Designing a minibinder against DivK

The target was the polar-differentiation response regulator DivK from Pseudoalteromonas.

Target sequence: MCEEQTITPPDLNHLSILIAEDNALNTVIIKAMMEATNATLHFVTNGADAVEQFTALSPDLILMDIQIPKMDGMEACRRIKSENADVPIIAITANMMKNDVLNYHRIGFNSHIAKPIDKNVLYKTLKGFVDNSNVLDD

Starting binder sequence: PADDYSEEELKEILRRGEALGRRMKAEGKVKSDNGVDLVAQYYAEAFVKPGDEAEAERLMEERFAQ

Folding the sequences together gives this model.
């Protein structure tokens, strides 16, 4: 018996999404997955640029890779949340230990996605935030 | 490192990883299309770090040999 779970990319053509990732390969992977959503995408390579572009662009959602050498993603999340607590920030991380996940929530991340990125998980997570902003499901 | 490669080179490396994953799925070593995508990502990571296609393929065989 073959079980294959596939979620179509959500249609995000009215949204602006900021993506912070310093690894060129991860950027290509994320870009390919996110382009299928039709969202307007903006990429930065460090936390300081993420804060700057958040201020300039007022994105609707942020994907933040926190597995960078300087750990700027955590500080960037704090700074962005201090300016706008309502913007959804999704952590992308290889660190899925229970204590790490609790710490991401404490800092202000709204959700997290494990690396390597499962695009079904990515699309399901994005749909959850979009549905809350457009239509109440419950 | 991934920075030594253009975007087009990285896309090609990912395509090679996907092809390997599809071959491994046909052989029963990978069980799903999500598994093929995971092979592609791990393959590309191994490829860019040492920059050696043969090593990347060997690591995928070891990781997914069940």
């Amino acid at each position: 018996m073959c079980e294959e779970q596939t979620i179509t990319p959500p249609d995000l053509n009215h949204l602006s999404i900021l993506i912070a990732e310093d690894n060129a390969l991860n950027t290509v992977i994320i870009k390919a997955m996110m382009e299928a959503t039709n969202a307007t995408l903006h990429f930065v390579t460090n936390g300081a640029d993420a804060v700057e572009q958040f201020t300039a662009l007022s994105p609707d959602l942020i994907l933040m890779d926190i597995q960078i050498p300087k750990m700027d993603g955590m500080e960037a999340c704090r700074r962005i949340k201090s300016e706008n607590a309502d913007v959804p920030i999704i952590a992308i991380t290889a660190n899925m230990m229970k204590n790490d996940v609790l710490n991401y929530h404490r800092i202000g991340f709204n959700s997290h996605i494990a690396k390597p990125i499962d695009k079904n998980v990515l699309y399901k997570t994005l749909k959850g935030f979009v549905d809350n902003s457009n239509v109440l499901d419950d | 490192p991934a920075d030594d490669y253009s975007e087009e080179e990285l896309k090609e490396i990912l395509r090679r990883g996907e092809a390997l994953g599809r071959r491994m799925k046909a052989e029963g070593k990978v069980k799903s299309d999500n598994g093929v995508d995971l092979v592609a990502q791990y393959y590309a990571e191994a490829f860019v770090k040492p920059g050696d296609e043969a090593e990347a393929e060997r690591l995928m065989e070891e990781r997914f040999a069940q």

Every structure and outcome described here was predicted by computation, and none was measured in an experiment.

We begin with G35→E/Y42→Q, both in the binder's second helix. G35 had no lasting contact with the target, while Y42 rested against target P116. The predicted effect was positive, and this variant became the running best. E35 made no lasting contact either, Q42 still lay against P116, and binder Q41 gained packing against target I117. The smaller side chain at 42 may have let the helix settle, or glutamate may have supported the helix better than glycine, but we cannot separate the two.

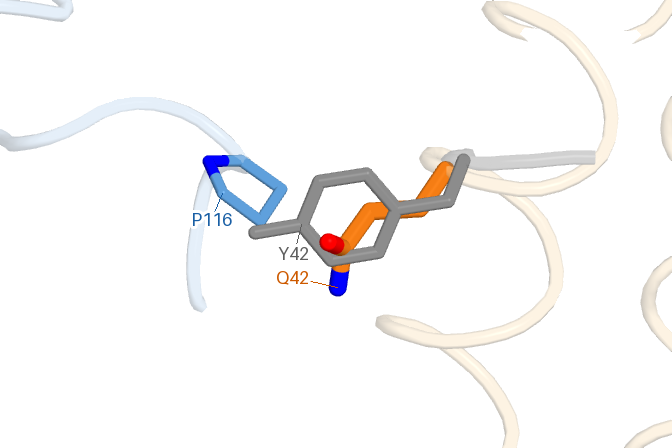
Y42→Q beside target P116, with the old side chain in gray, the new one in orange and target residues in blue. Each close-up shows one of several predicted models, with close polar atoms joined by dashes; the discussion ignores those that don't recur across predictions.

K31→S changed a binder loop residue that had no regular partner on the target. It was predicted to be neutral, so the running best stood. Serine found no partner either, which suggests that the lysine had contributed little.

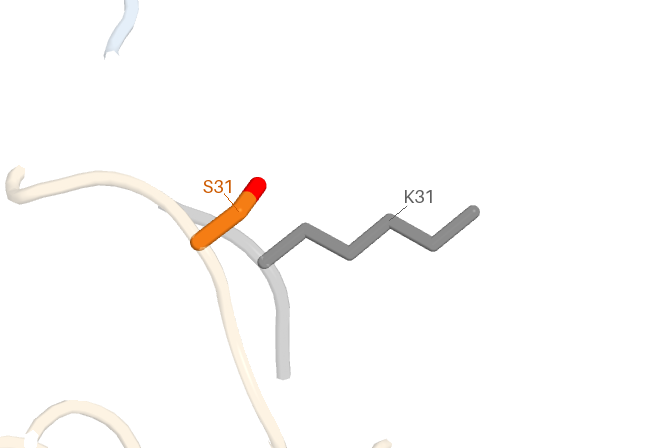
The binder's K31→S change, with no target residue near enough to draw.

Now consider L38→F/Q41→A, in the second helix. L38 lay against target P116. Q41 nestled against target I29, P116 and I117, and formed a hydrogen bond to the backbone of I117. The modelled interaction got much weaker, and no reliable bound arrangement emerged. Alanine cannot supply that hydrogen bond, and phenylalanine may have crowded the proline, so either change could have been responsible.

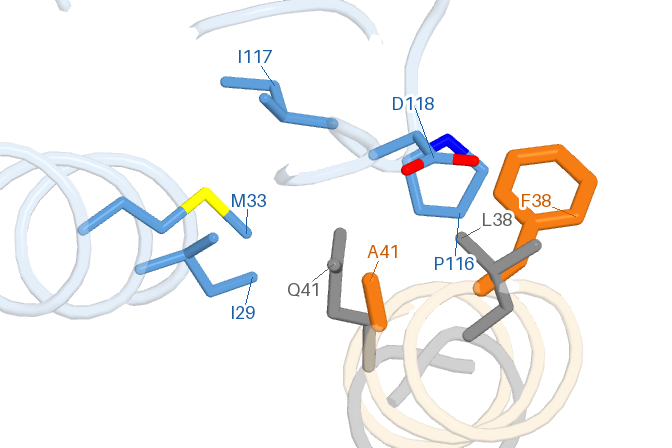
Q41→A and L38→F with target I29, M33, P116, I117 and D118.

N34→D/L38→A/E45→L ran along the same helix. In the running best, N34 was hydrogen-bonded to target D118, L38 covered target P116, and E45 only grazed target L25. This combination was predicted to be strongly deleterious, and the binder could not be placed with confidence. Aspartate would set a negative charge beside D118, and alanine would cover less of P116. Both are plausible costs, though neither was tested alone.

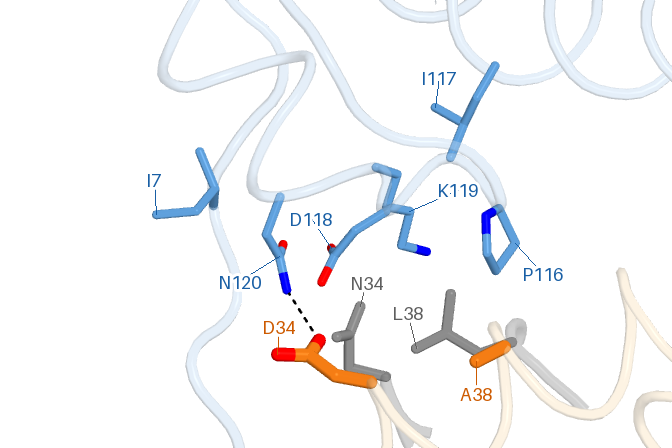
N34→D and L38→A with target I7, P116, I117, D118, K119 and N120.

P50→I replaced a binder loop proline that made no persistent contact with DivK. The modelled interaction got stronger, and this variant took over as the running best. Isoleucine also stayed clear of the target, so the contacts do not explain the gain. An effect on the shape of the loop is one possibility.

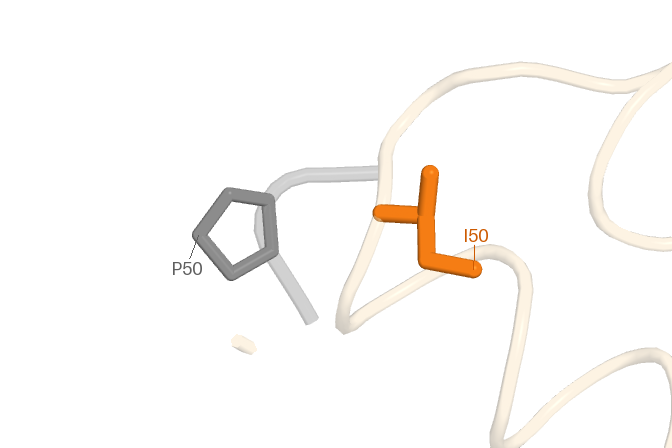
P50→I, with no target residue within drawing range.

L10→G/N34→G/E45→M involved both helices. L10, in the first, sat against target A24, L25 and V28. N34 had its hydrogen bond to target D118, and E45 brushed target L25. The predicted effect was strongly negative, with no dependable placement of the binder. The glycines removed a hydrophobic side chain and a hydrogen-bonding one, and may also have loosened both helices. The share of each change is unknown.

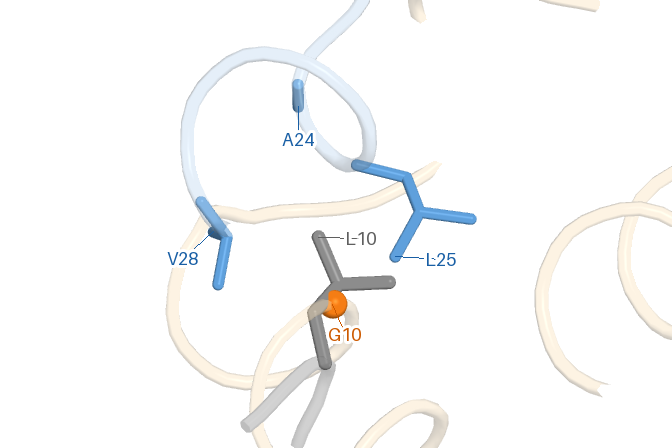
L10→G with target A24, L25 and V28.

What about E45→G on its own, at that light contact with target L25? The modelled interaction stayed about the same, and the running best was kept. Glycine still just reached L25. The glutamate side chain therefore seemed dispensable, which hints that the earlier losses involving position 45 came from the accompanying changes.

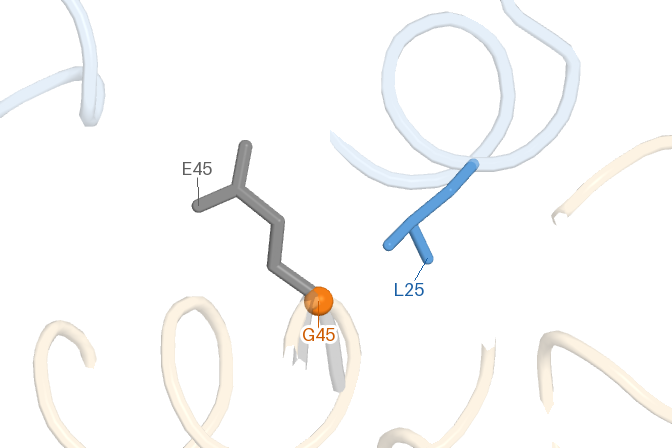
E45→G next to target L25.

Next came L10→M/D33→E/Q41→R. L10 covered target A24, L25 and V28, while D33, in the second helix, made only glancing contact with target E4. Q41 lay among target I29, P116 and I117, bonded to the last one's backbone. The modelled interaction weakened sharply, leaving no trustworthy complex to inspect. Arginine is longer than glutamine and charged, so it may have suited that largely nonpolar site poorly, although the other changes could also have contributed.

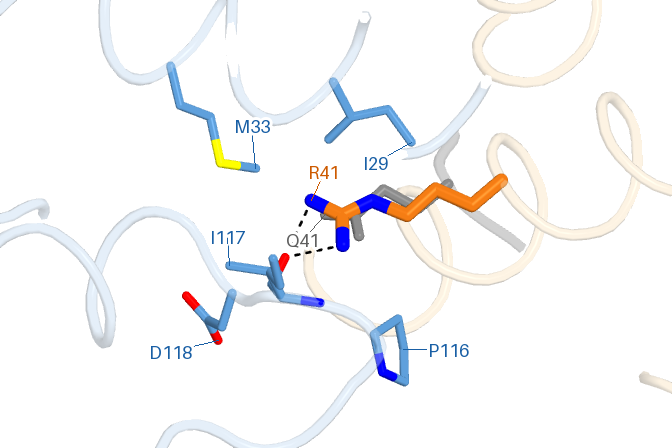
Q41→R with target I29, M33, P116, I117 and D118.

E7→A/D33→Q/N34→K altered polar contacts. E7, in the binder's first helix, formed a salt bridge with the target's K31. D33 skimmed target E4, and N34 was hydrogen-bonded to target D118. The variant was predicted to be highly deleterious. The binder shifted on the target, with A7 just touching V28, Q33 resting on E4, and K34 scarcely reaching D118. Lysine beside aspartate might look attractive, but no salt bridge appeared. Losing the original salt bridge and hydrogen bond together probably outweighed the closer contact at 33.

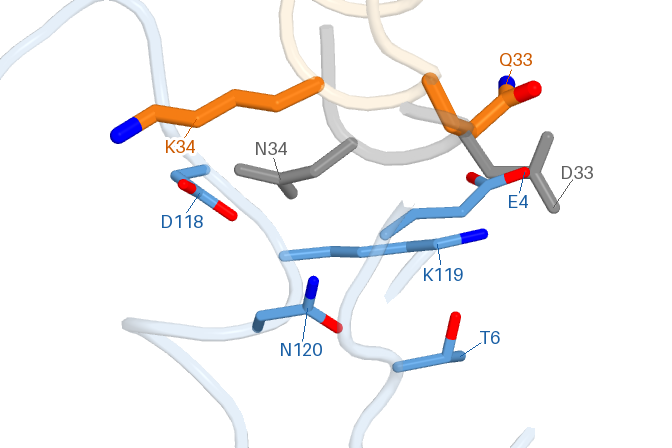
N34→K and D33→Q with target E4, T6, D118, K119 and N120.

E7→D/Q41→R changed the partner of target K31, along with the glutamine that packed near target I29 and P116 and bonded to the I117 backbone. The predicted effect was large and negative, and no convincing binding position was found. Aspartate keeps the charge but has less reach, and arginine again may have fitted badly at 41.

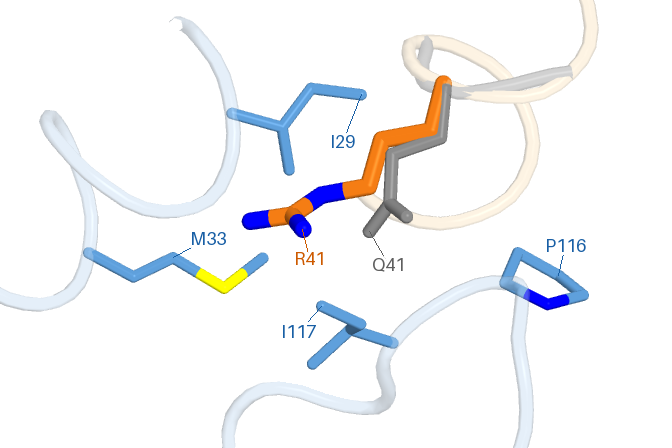
Q41→R with target I29, M33, P116 and I117, the variant superimposed on the earlier design's pose.

F47→Y added a hydroxyl group to a second-helix residue with no sustained target contact. The modelled interaction became far weaker, and the binder's position was uncertain. Interface contacts offer no explanation. If F47 helps pack the binder's own core, a polar group there could have disturbed the fold.

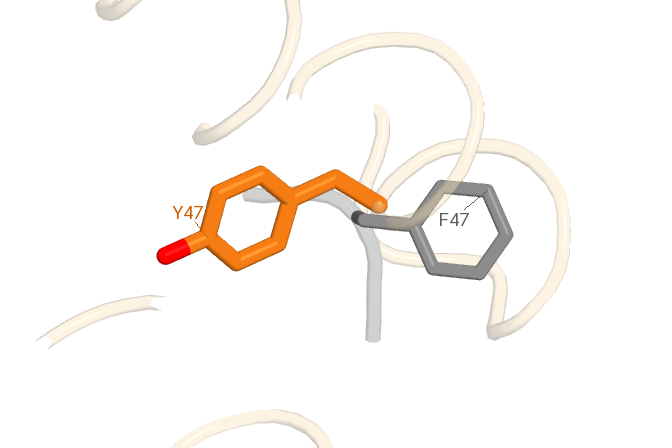
F47→Y superimposed on the earlier design's pose, with no target residue close enough to show.

E7→D/N34→Q kept the chemistry but changed the lengths of the residues paired with target K31 and D118. This was predicted to be deleterious, though less severely than the other losses so far. D7 lay against target V28 without the salt bridge, and Q34 only brushed D118 without the hydrogen bond. Binder E45 gained closer packing on target L25. The two polar contacts seemed to need the right reach as well as the right functional group.

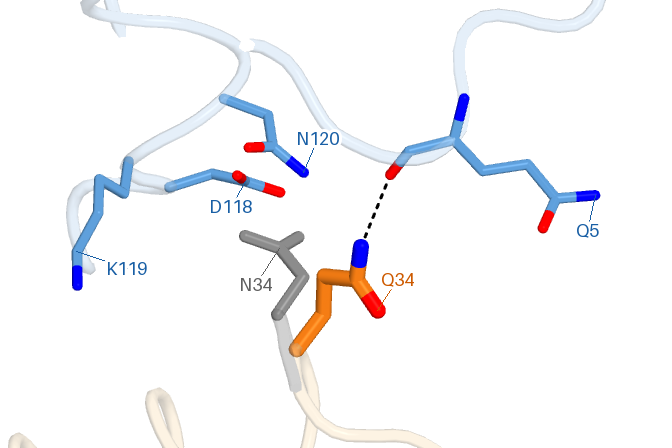
N34→Q with target Q5, D118, K119 and N120.

L10→R changed only the leucine lying on target A24, L25 and V28. Here the predicted effect was strongly negative, and the complex could not be modelled reliably. Those target side chains are all hydrophobic, so the likely trouble was a charged group with nothing in that patch to pair with.

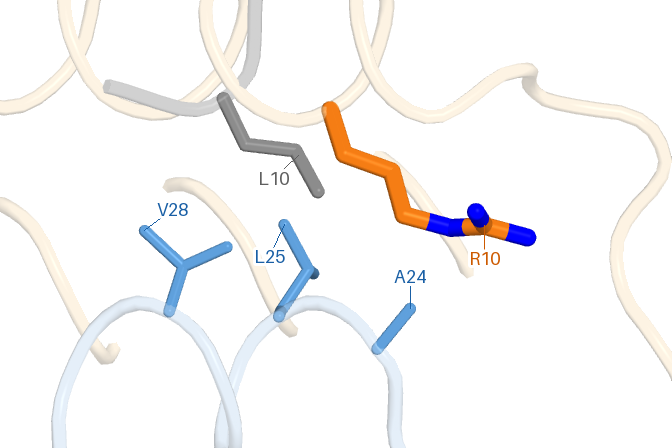
L10→R with target A24, L25 and V28.

Then came L10→E/Q41→R/E45→D. These replaced the leucine on that same patch, the glutamine bonded to the target's I117 backbone, and the glutamate at the edge of target L25. The modelled interaction was much weaker, again without a credible bound arrangement. Charges at 10 and 41 were the likelier causes, since position 45 had tolerated losing its side chain altogether.

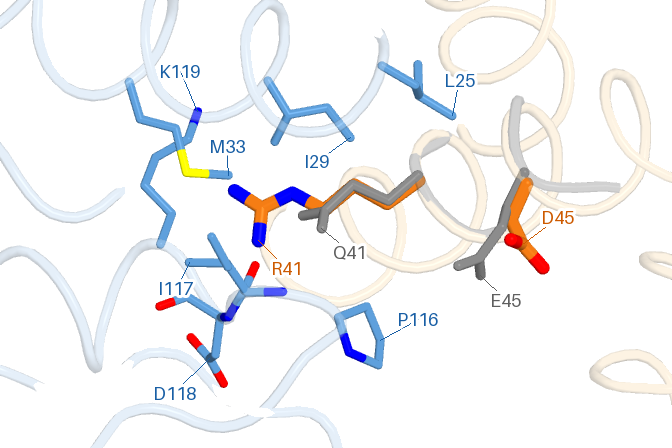
Q41→R and E45→D with target L25, I29, M33, P116, I117, D118 and K119, the variant overlaid on the earlier design's pose.

Q41→Y was a single change at the glutamine that touched target I29, P116 and I117 and bonded to the I117 backbone. It was predicted to be strongly deleterious. Tyrosine lay against target I29 and M33, but gave up P116, I117 and the hydrogen bond. The ring apparently could not stand in for an amide that both fitted the space and satisfied the backbone. That reading also agrees with the variants carrying alanine or arginine here.

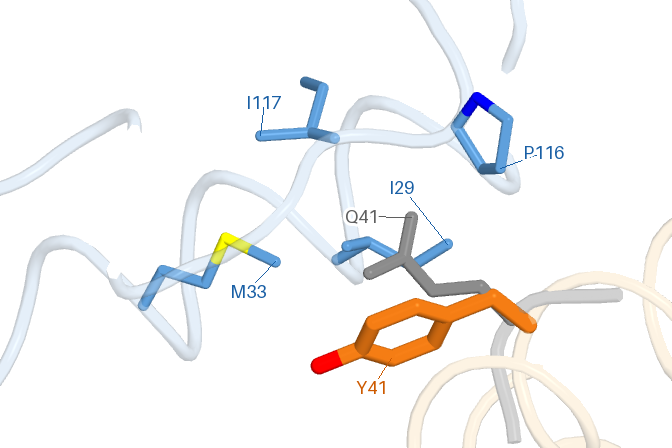
Q41→Y with target I29, M33, P116 and I117.

E7→L/L10→F changed the first helix, where E7 paired with target K31 and L10 covered target A24, L25 and V28. The modelled interaction got far weaker. F10 still covered that patch, but L7 had no salt bridge and only grazed V28, and binder A2 lost its contact with L25. The missing charge pair may have been the cost, or the bulkier ring may have nudged the binder's N-terminal end away.

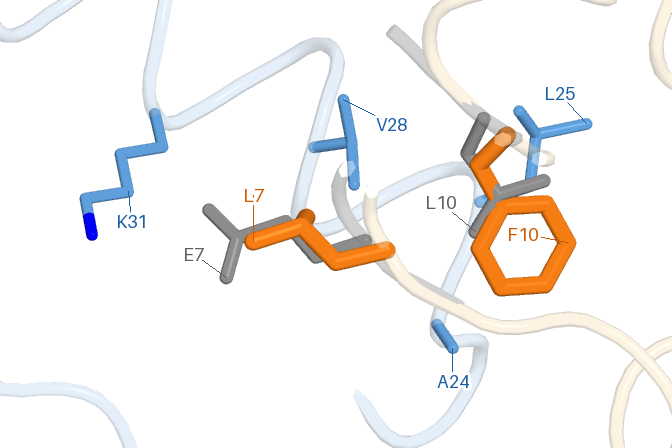
L10→F and E7→L with target A24, L25, V28 and K31.

P1→S/K31→S/G51→P changed binder loop residues, none of them in regular contact with the target. The combination was predicted to be beneficial and became the running best. The new residues made no lasting contacts either, although binder E45 packed more closely on target L25. K31→S had been neutral alone on an earlier design, which points tentatively to the other changes or to the combination. Proline may have stiffened the loop at 51, but the contacts do not settle the matter.

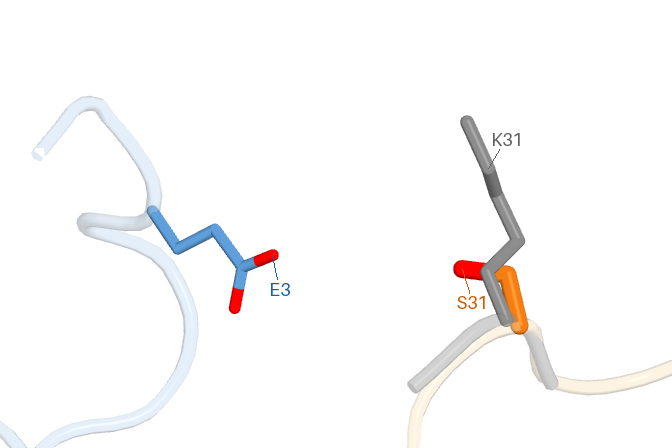
The binder's K31→S change with target E3.

That variant was the best overall, carrying P1→S/K31→S/G35→E/Y42→Q/P50→I/G51→P. Its predicted interaction was far stronger than that of the starting design, and its interface was modelled with confidence.

Final binder sequence: SADDYSEEELKEILRRGEALGRRMKAEGKVSSDNEVDLVAQQYAEAFVKIPDEAEAERLMEERFAQ

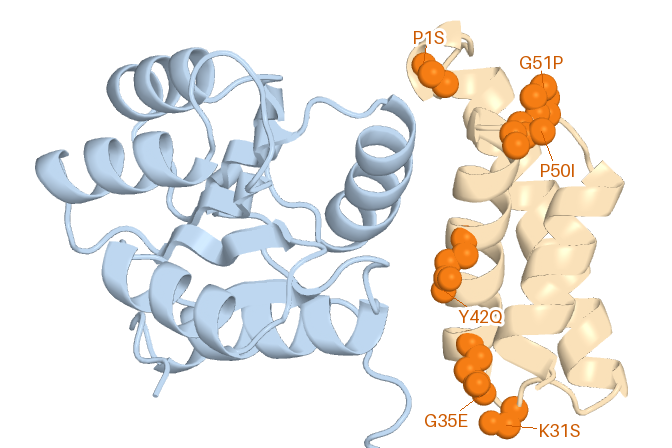
The whole final complex, with the target in pale blue, the binder in pale orange and the side chains that differ from the start as orange spheres.

So what does DivK want from a binder? The predictions favored hydrophobic cover for its helical patch, with binder L10 on target A24, L25 and V28, binder L14 on target L25 and I29, and binder A2, A44 and E45 around L25. They favored binder L38 and Q42 against target P116, and glutamine at 41, packed on I29 and P116 and bonded to the I117 backbone. They also favored polar partners of the right length, namely glutamate at 7 for target K31 and asparagine at 34 for target D118. The evidence for positions 7, 34 and 38 came only from combined changes, and positions 2, 14 and 44 were never varied.

The predictions argued against a charge at 10, a replacement for glutamine at 41, the loss of the polar pairs, and tyrosine at 47, even though that residue had no lasting target contact. Binder positions 31 and 45 each tolerated a smaller residue. The predicted gains came from variants that kept the central contacts and mostly changed residues outside the interface.